# Side-chain changes at a nanobody interface with a ubiquitin-like protein

A proline set in a β-strand marked the centre of the site on the target, a ubiquitin-like domain-containing protein from Blepharisma stoltei. The binder was a 118-residue nanobody (VHH), numbered here sequentially rather than by an antibody scheme. All structures and outcomes were computed, and none was measured.

Target sequence: MASVCFIFPNSSQKLEAEISGELTIRSVKQDLLSKRWPQDQISREKVDSLRFFCMGKELQDDQKLRDYSLPDTNVPIPIHVHIIKTSITRPESHGDGKWCCSCQMF

Starting binder: QVQLQESGGGLVQAGGSLRLSCAASAAGLRVEYMGWYRQAPGKERAAAAAAWSDGTTHAADSVKGRFTISRDNAKNTVYLQMNSLKPEDTAVYYCAADVYDGGYNFYWGQGTQVTVSS

Backbone model:
Amino acid sequence: MASVCFIFPNSSQKLEAEISGELTIRSVKQDLLSKRWPQDQISREKVDSLRFFCMGKELQDDQKLRDYSLPDTNVPIPIHVHIIKTSITRPESHGDGKWCCSCQMF
Amino acid sequence: QVQLQESGGGLVQAGGSLRLSCAASAAGLRVEYMGWYRQAPGKERAAAAAAWSDGTTHAADSVKGRFTISRDNAKNTVYLQMNSLKPEDTAVYYCAADVYDGGYNFYWGQGTQVTVSS
């Protein structure tokens, strides 16, 4: 297990977490978005992707956390989270059609 | 380019104390994290303590209650007060800093030797 601290842009709060070193960076990003996303950030549905920066390097999605030789657990290492936002443009008003911007049609 | 300057290492008897200092030449830059790592002979480098810009600190379980990290944000300087030293604390101690200087750069010091005799 690696002890990490996620640092978010425009937030005064850090997020401490214990992450398995066997997880891929892609899996860590997915877990952050689905289970740990801070409420003071933009809505997770507006997030297109995340970039992680740790110890001067961008962490690559297909690599494992342990591939970066992170120190032992219980002293967190900073991971900077860079958020890439989606751009969703969809007409809200349609004369006869009804659906929302963020919903799927049946 | 940021440089880290450690000082305060040396030889001390078991039960003694040392205070390490590390200054980062990072004036005008945001330093989110400063920490101390140590590497004993034949072992991997391991984190001993960390101090964050918001005042939060952490210490490894092996040194809790004996080592205290503190930080002067105005001077970009971190201190490690080491009390009740044991022979197993013998290591090279490295300072580390996470500095935002237009990118996300992480820097290491050259290390300072701490030797605790029994």
């Amino acid at each position: 297990m690696a002890s990490v601290c996620f640092i978010f842009p425009n937030s005064s709060q850090k997020l401490e977490a214990e992450i398995s070193g066997e997880l891929t960076i892609r899996s860590v990003k997915q877990d952050l978005l689905s289970k740990r996303w801070p409420q003071d950030q933009i809505s997770r549905e507006k997030v297109d992707s995340l970039r992680f920066f740790c110890m001067g390097k961008e962490l690559q999605d297909d690599q494992k956390l342990r591939d970066y030789s992170l120190p032992d657990t219980n002293v967190p290492i900073p991971i900077h989270v860079h958020i890439i936002k989606t751009s969703i443009t969809r007409p809200e008003s349609h004369g006869d059609g009804k659906w929302c911007c963020s919903c799927q049609m049946f | 380019q940021v440089q880290l300057q450690e000082s305060g290492g040396g030889l001390v008897q078991a039960g003694g104390s040392l205070r390490l200092s590390c200054a980062a030449s990072a004036a005008g830059l945001r330093v989110e994290y400063m920490g101390w790592y140590r590497q004993a002979p034949g072992k991997e480098r391991a984190a001993a303590a960390a101090a964050w810009s918001d005042g939060t600190t952490h210490a490894a379980d092996s040194v809790k209650g004996r080592f205290t990290i503190s930080r002067d944000n105005a001077k970009n300087t971190v201190y490690l007060q080491m009390n009740s030293l044991k022979p197993e604390d013998t290591a090279v101690y490295y300072c580390a800093a996470d500095v935002y200087d237009g990118g996300y750069n992480f820097y290491w010091g050259q290390g300072t030797q701490v030797t605790v005799s029994s």

Initially, binder residues Tyr33, Trp52 and Asp98 surrounded that proline, Pro78. The binder's Asp54 formed a salt bridge with target Lys14, and its Phe106 and Trp108 rested against target Met55. Each step mutated the parent, meaning the best binder so far.

## 1. W52Y/Y104W

Binder Trp52, in CDR2, contacted target Cys5, Ile7, Lys14, Pro76 and Pro78, while Tyr104, in CDR3, met target Phe53 and His80. The pair was predicted to help binding greatly and was carried forward.

Tyr52 kept most of the packing and hydrogen-bonded to the target's Pro76 backbone. Trp104 retained target His80, and binder Glu32 gained target Ile7. The new hydroxyl may have anchored CDR2, although neither mutation was tested alone.

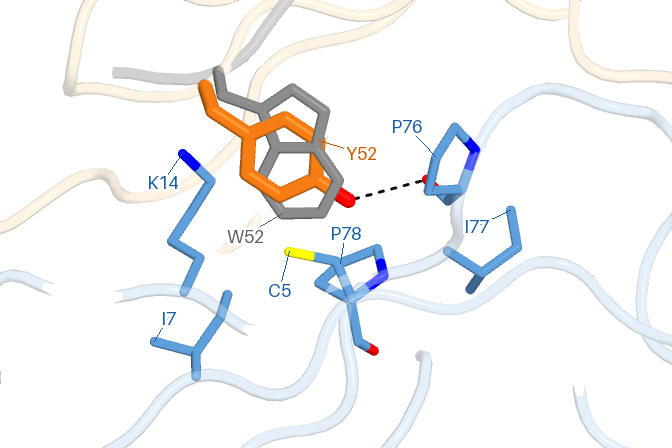
W52Y beside target Ile7, Lys14, Pro76 and Pro78, with the old side chain gray, the new one orange and target residues blue. These views use one predicted model apiece and draw its polar contacts as dashes; some don't hold up in repeat predictions, and the text doesn't count them.

## 2. A50G/F106W

Binder Ala50, in CDR2, grazed target Val75, and Phe106, in CDR3, lay against target Met55. The prediction was far worse than for the parent. No reliable complex emerged, but glycine may have loosened the binder's strand or removed support for the larger ring.

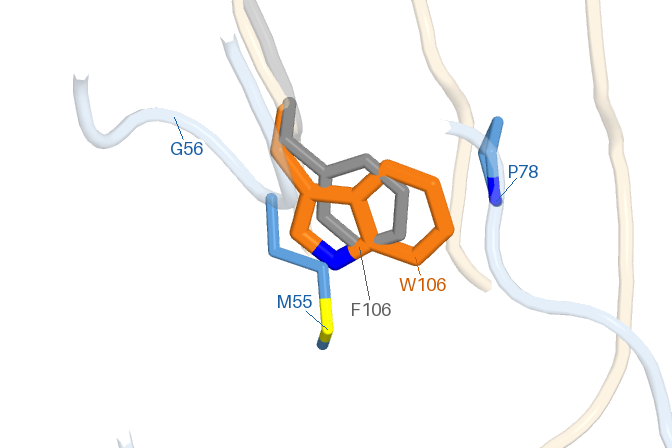
F106W overlaid on the parent's pose, near target Met55, Gly56 and Pro78.

## 3. E32H/Y33M

In the binder's CDR1, Glu32 touched target Ile7 and His80, and Tyr33 touched target Pro78. The mutations were computed to be highly unfavorable for binding. The variant could not be placed with confidence. Aromatic rings stack well on proline, so losing Tyr33 was one plausible cause.

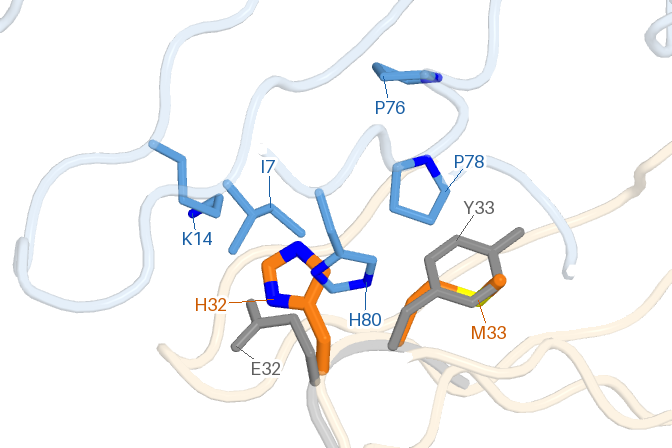
E32H/Y33M overlaid on the parent's pose, near target Ile7, Pro78 and His80.

## 4. R30V/A50L/G103R

Binder Arg30 (CDR1) brushed target Pro9, Ala50 brushed target Val75, and Gly103 (CDR3) had no stable contact. Bearing these mutations, the binder was predicted to bind more strongly, and it became the parent.

Leu50 reached target Val75 and Pro78, Arg103 hydrogen-bonded to the target's Gly56 backbone, and Val30 made no lasting contact. Binder Glu32 gained a salt bridge to target Lys14, Tyr33 gained target Ile7, and Tyr37 switched from target Pro71 to Met55. Better hydrophobic filling and the new polar bonds probably outweighed the losses, which included Tyr52's backbone hydrogen bond.

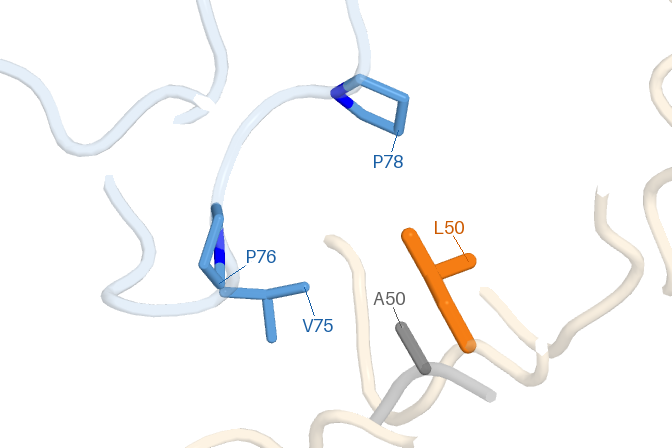
A50L beside target Val75, Pro76 and Pro78.

## 5. Y33N/F106Y

Binder Tyr33 covered target Ile7 and Pro78, and Phe106 met target Met55. In the model, the pair strongly disfavored complex formation. The pose was uncertain, but both mutations added polarity opposite nonpolar side chains, which may have made burial costly.

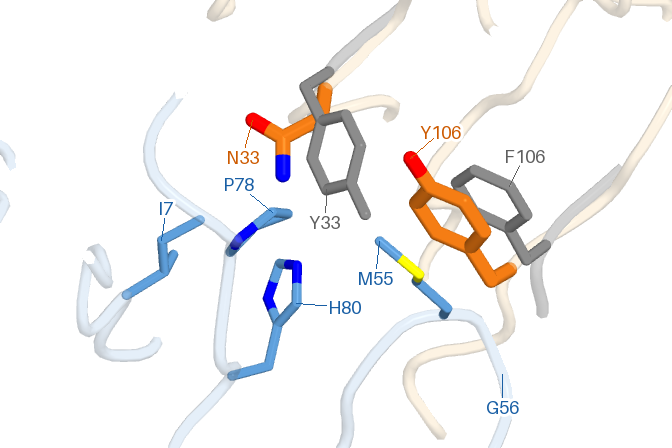
Y33N/F106Y with target Ile7, Met55 and Pro78.

## 6. Y52W/W104H

Binder Tyr52 contacted target Ile7, Lys14 and Pro78. Trp104 lay against target His80 and His82, hydrogen-bonding to the latter. The variant was expected to bind far worse than the parent and had no dependable pose. This was consistent with step 1, whose mutations it removed, but again did not separate the positions.

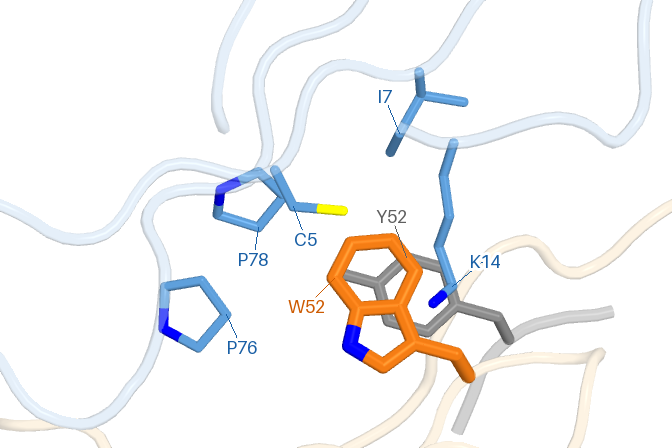
Y52W with target Ile7, Lys14 and Pro78.

## 7. E32G/H58L/W104L

Binder Glu32 paired with target Lys14, His58 (CDR2) hydrogen-bonded to target Glu16 and touched Pro76, and Trp104 met target His80 and His82. The set was predicted to hurt binding severely. No credible complex was obtained, possibly because none of the new side chains could replace those polar bonds.

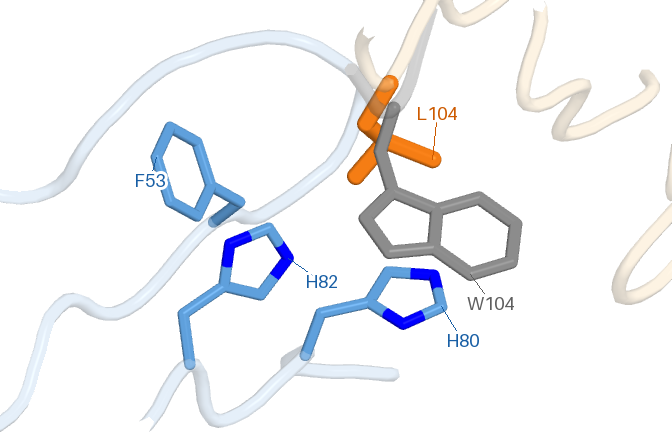
W104L overlaid on the parent's pose, near target Phe53, His80 and His82.

## 8. Y33L/W104T

Binder Tyr33 rested on target Ile7 and Pro78, and Trp104 on target His80 and His82. The computed result fell far below the parent's.

Leu33 kept only target Pro78, Thr104 kept only target His80, and binder Glu32 lost its salt bridge. The smaller side chains apparently covered too little surface, despite new contacts elsewhere with target Pro9, Lys14 and Asn74.

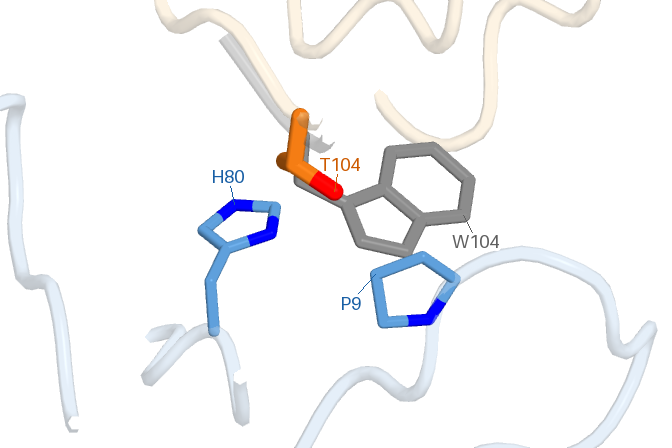
W104T near target Pro9 and His80, with the parent overlaid on the variant's pose.

## 9. L50W/Y100K/F106Y

Binder Leu50 sat against target Val75 and Pro78, Phe106 met target Met55, and Tyr100 (CDR3) had no persistent partner. The combination was modelled as very unfavorable for binding. Its geometry remained unresolved, though tryptophan may have overfilled the space that leucine occupied.

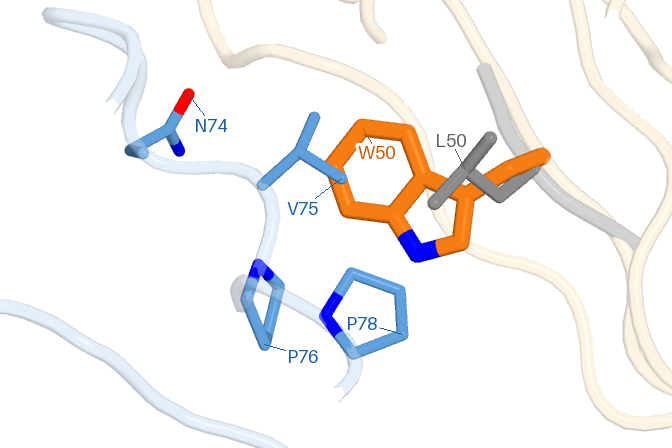
L50W overlaid on the parent's pose, near target Val75 and Pro78.

## 10. Y33F/L50V

Binder Tyr33 and Leu50 shared target Pro78 and also touched target Ile7 and Val75, respectively. With both trimmed, the binder was predicted to bind much less strongly.

Phe33 lost target Ile7, while Val50 and the unchanged Tyr52 both lost target Pro78. Even conservative mutations thus seemed able to loosen the cluster around the proline.

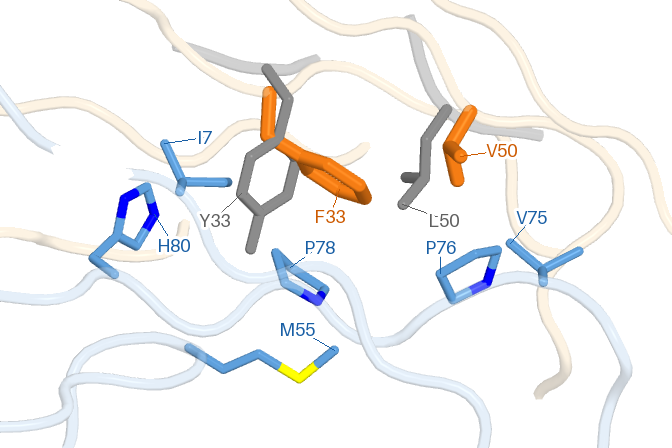
Y33F/L50V with target Ile7, Val75 and Pro78.

## 11. E32N/L50N

Binder Glu32 contacted target Ile7, Lys14 and His80, and Leu50 covered target Val75 and Pro78. The pair was predicted to disfavor complex formation sharply. No trustworthy pose resulted. Removing the charge opposite Lys14 and placing an amide against a nonpolar patch could both have contributed.

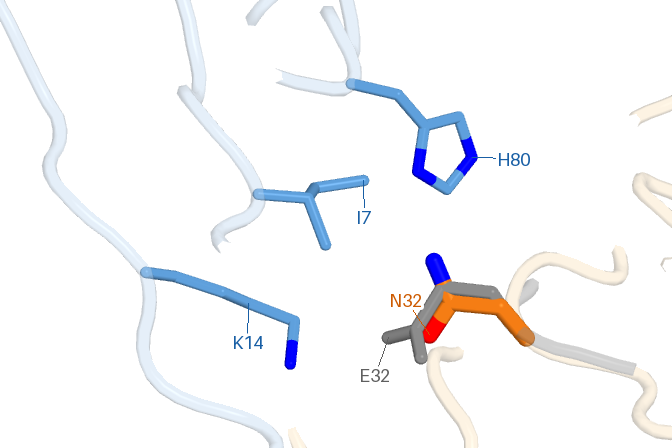
E32N overlaid on the parent's pose, near target Ile7, Lys14 and His80.

## 12. S53Y/Y100F

Neither binder Ser53 (CDR2) nor Tyr100 touched the target consistently. The variant was expected to bind better and became the parent. The new rings also lacked stable target contacts, and the only gain was between binder His58 and target Cys5. The contacts did not clearly explain the improvement.

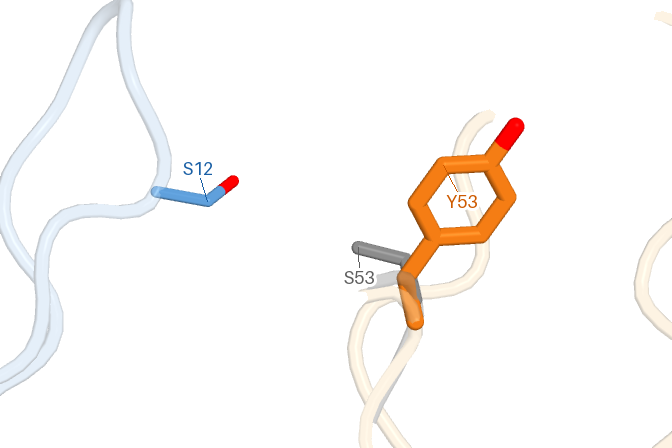
S53Y with target Ser12.

## 13. F100Y/F106W

Binder Phe100 had no regular target partner, whereas Phe106 met target Met55. The mutations were predicted to hurt binding greatly.

Trp106 reached target Pro78 as well as Met55, but binder Leu50, Tyr33 and His58 lost target Pro78, Ile7 and Cys5, respectively. The larger ring may have competed with Leu50 for the proline.

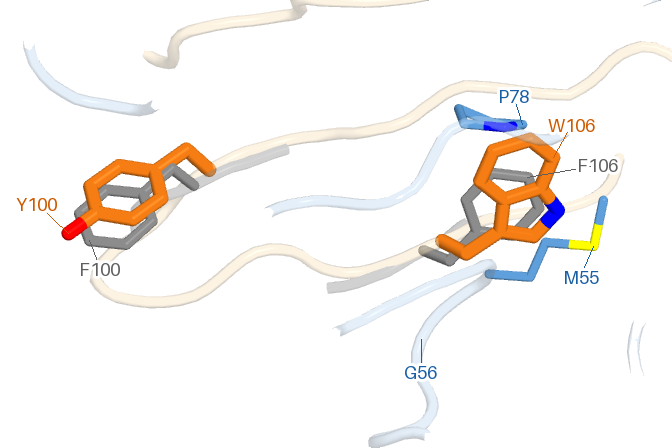
F100Y/F106W with target Met55, Gly56 and Pro78.

## 14. Y53S/F106W

Binder Tyr53 made no sustained contact, and Phe106 lay on target Met55. The prediction was far worse than for the parent. No reliable pose was available to inspect, but crowding between Trp106 and Leu50 was again possible.

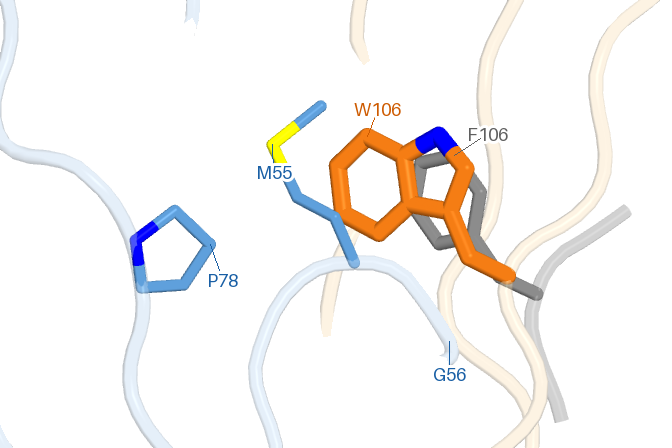
F106W with target Met55, Gly56 and Pro78.

## 15. L50A/F100Y/F106W

Binder Leu50 contacted target Val75 and Pro78, Phe106 contacted target Met55, and Phe100 had no stable partner. The set was computed to be roughly neutral for binding, and the parent was retained.

Ala50 only grazed target Val75, while Trp106 spanned target Met55 and Pro78. Binder Tyr52 regained its backbone hydrogen bond, although Glu32 lost its salt bridge. Only L50A distinguished this variant from that of step 13, suggesting that alanine made room for the tryptophan.

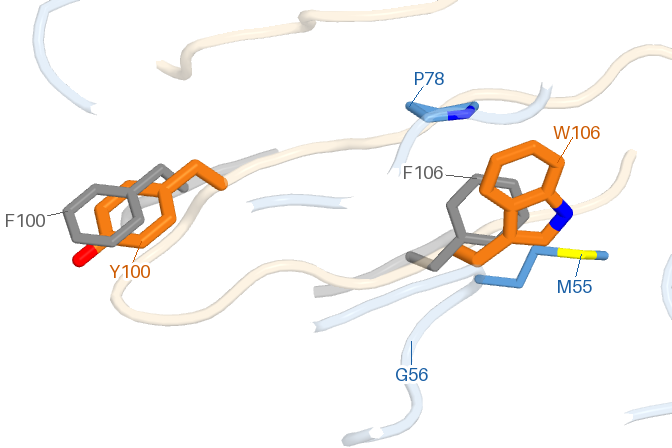
F100Y/F106W beside target Met55, Gly56 and Pro78.

## 16. L50A/Y53S/F106W

Binder Leu50 again started against target Val75 and Pro78, Phe106 against target Met55, and Tyr53 without lasting contact. Bearing these mutations, the binder had about the same predicted binding strength, so the parent stayed.

Trp106 once more reached target Pro78, which Ala50 left free. Comparison with step 14 isolated the same rescue by L50A. Glycine had not worked alongside Trp106 in step 2, on an earlier parent, so space alone was probably insufficient.

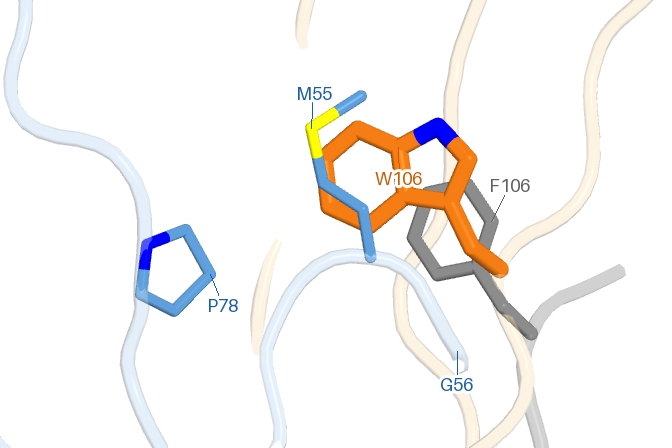
F106W beside target Met55, Gly56 and Pro78.

## The resulting design and the target's preferences

The best design came from step 12 and carried R30V/A50L/W52Y/S53Y/Y100F/G103R/Y104W. It was predicted to bind far better than the starting binder, with a confidently modelled interface.

Final binder: QVQLQESGGGLVQAGGSLRLSCAASAAGLVVEYMGWYRQAPGKERAAAALAYYDGTTHAADSVKGRFTISRDNAKNTVYLQMNSLKPEDTAVYYCAADVFDGRWNFYWGQGTQVTVSS

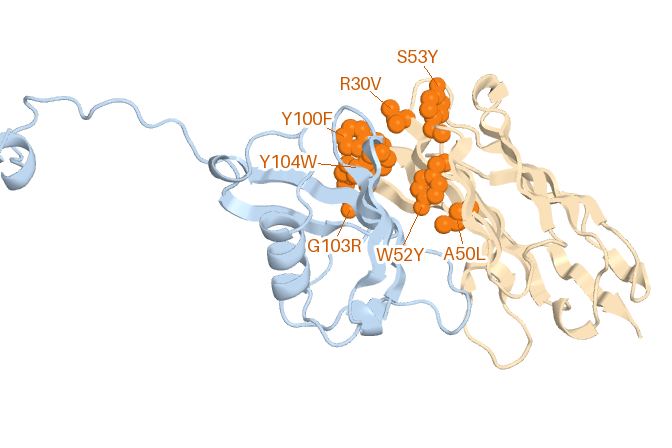
The final complex, with the target pale blue, the binder pale orange and side chains that differ from the start as orange spheres.

The predictions favored close hydrophobic packing around target Pro78, supplied by binder Tyr33, Leu50 and Tyr52. They also favored designs with tryptophan at binder position 104 against target His80, while Tyr37, Phe106 and Trp108 gave target Met55 an aromatic cover. Polar contacts bordered this core: binder Glu32 and Asp54 with target Lys14, His58 with target Glu16, Asp61 with target Asn74, Asp98 with target His80, and Arg103 with the target's Gly56 backbone.

The predictions disfavored every variant that replaced binder Glu32, Tyr33 or Trp104, although those mutations always came with others. Binder positions 50 and 106 were best chosen together. Leucine with phenylalanine and alanine with tryptophan fared similarly, whereas leucine with tryptophan was a pairing to avoid.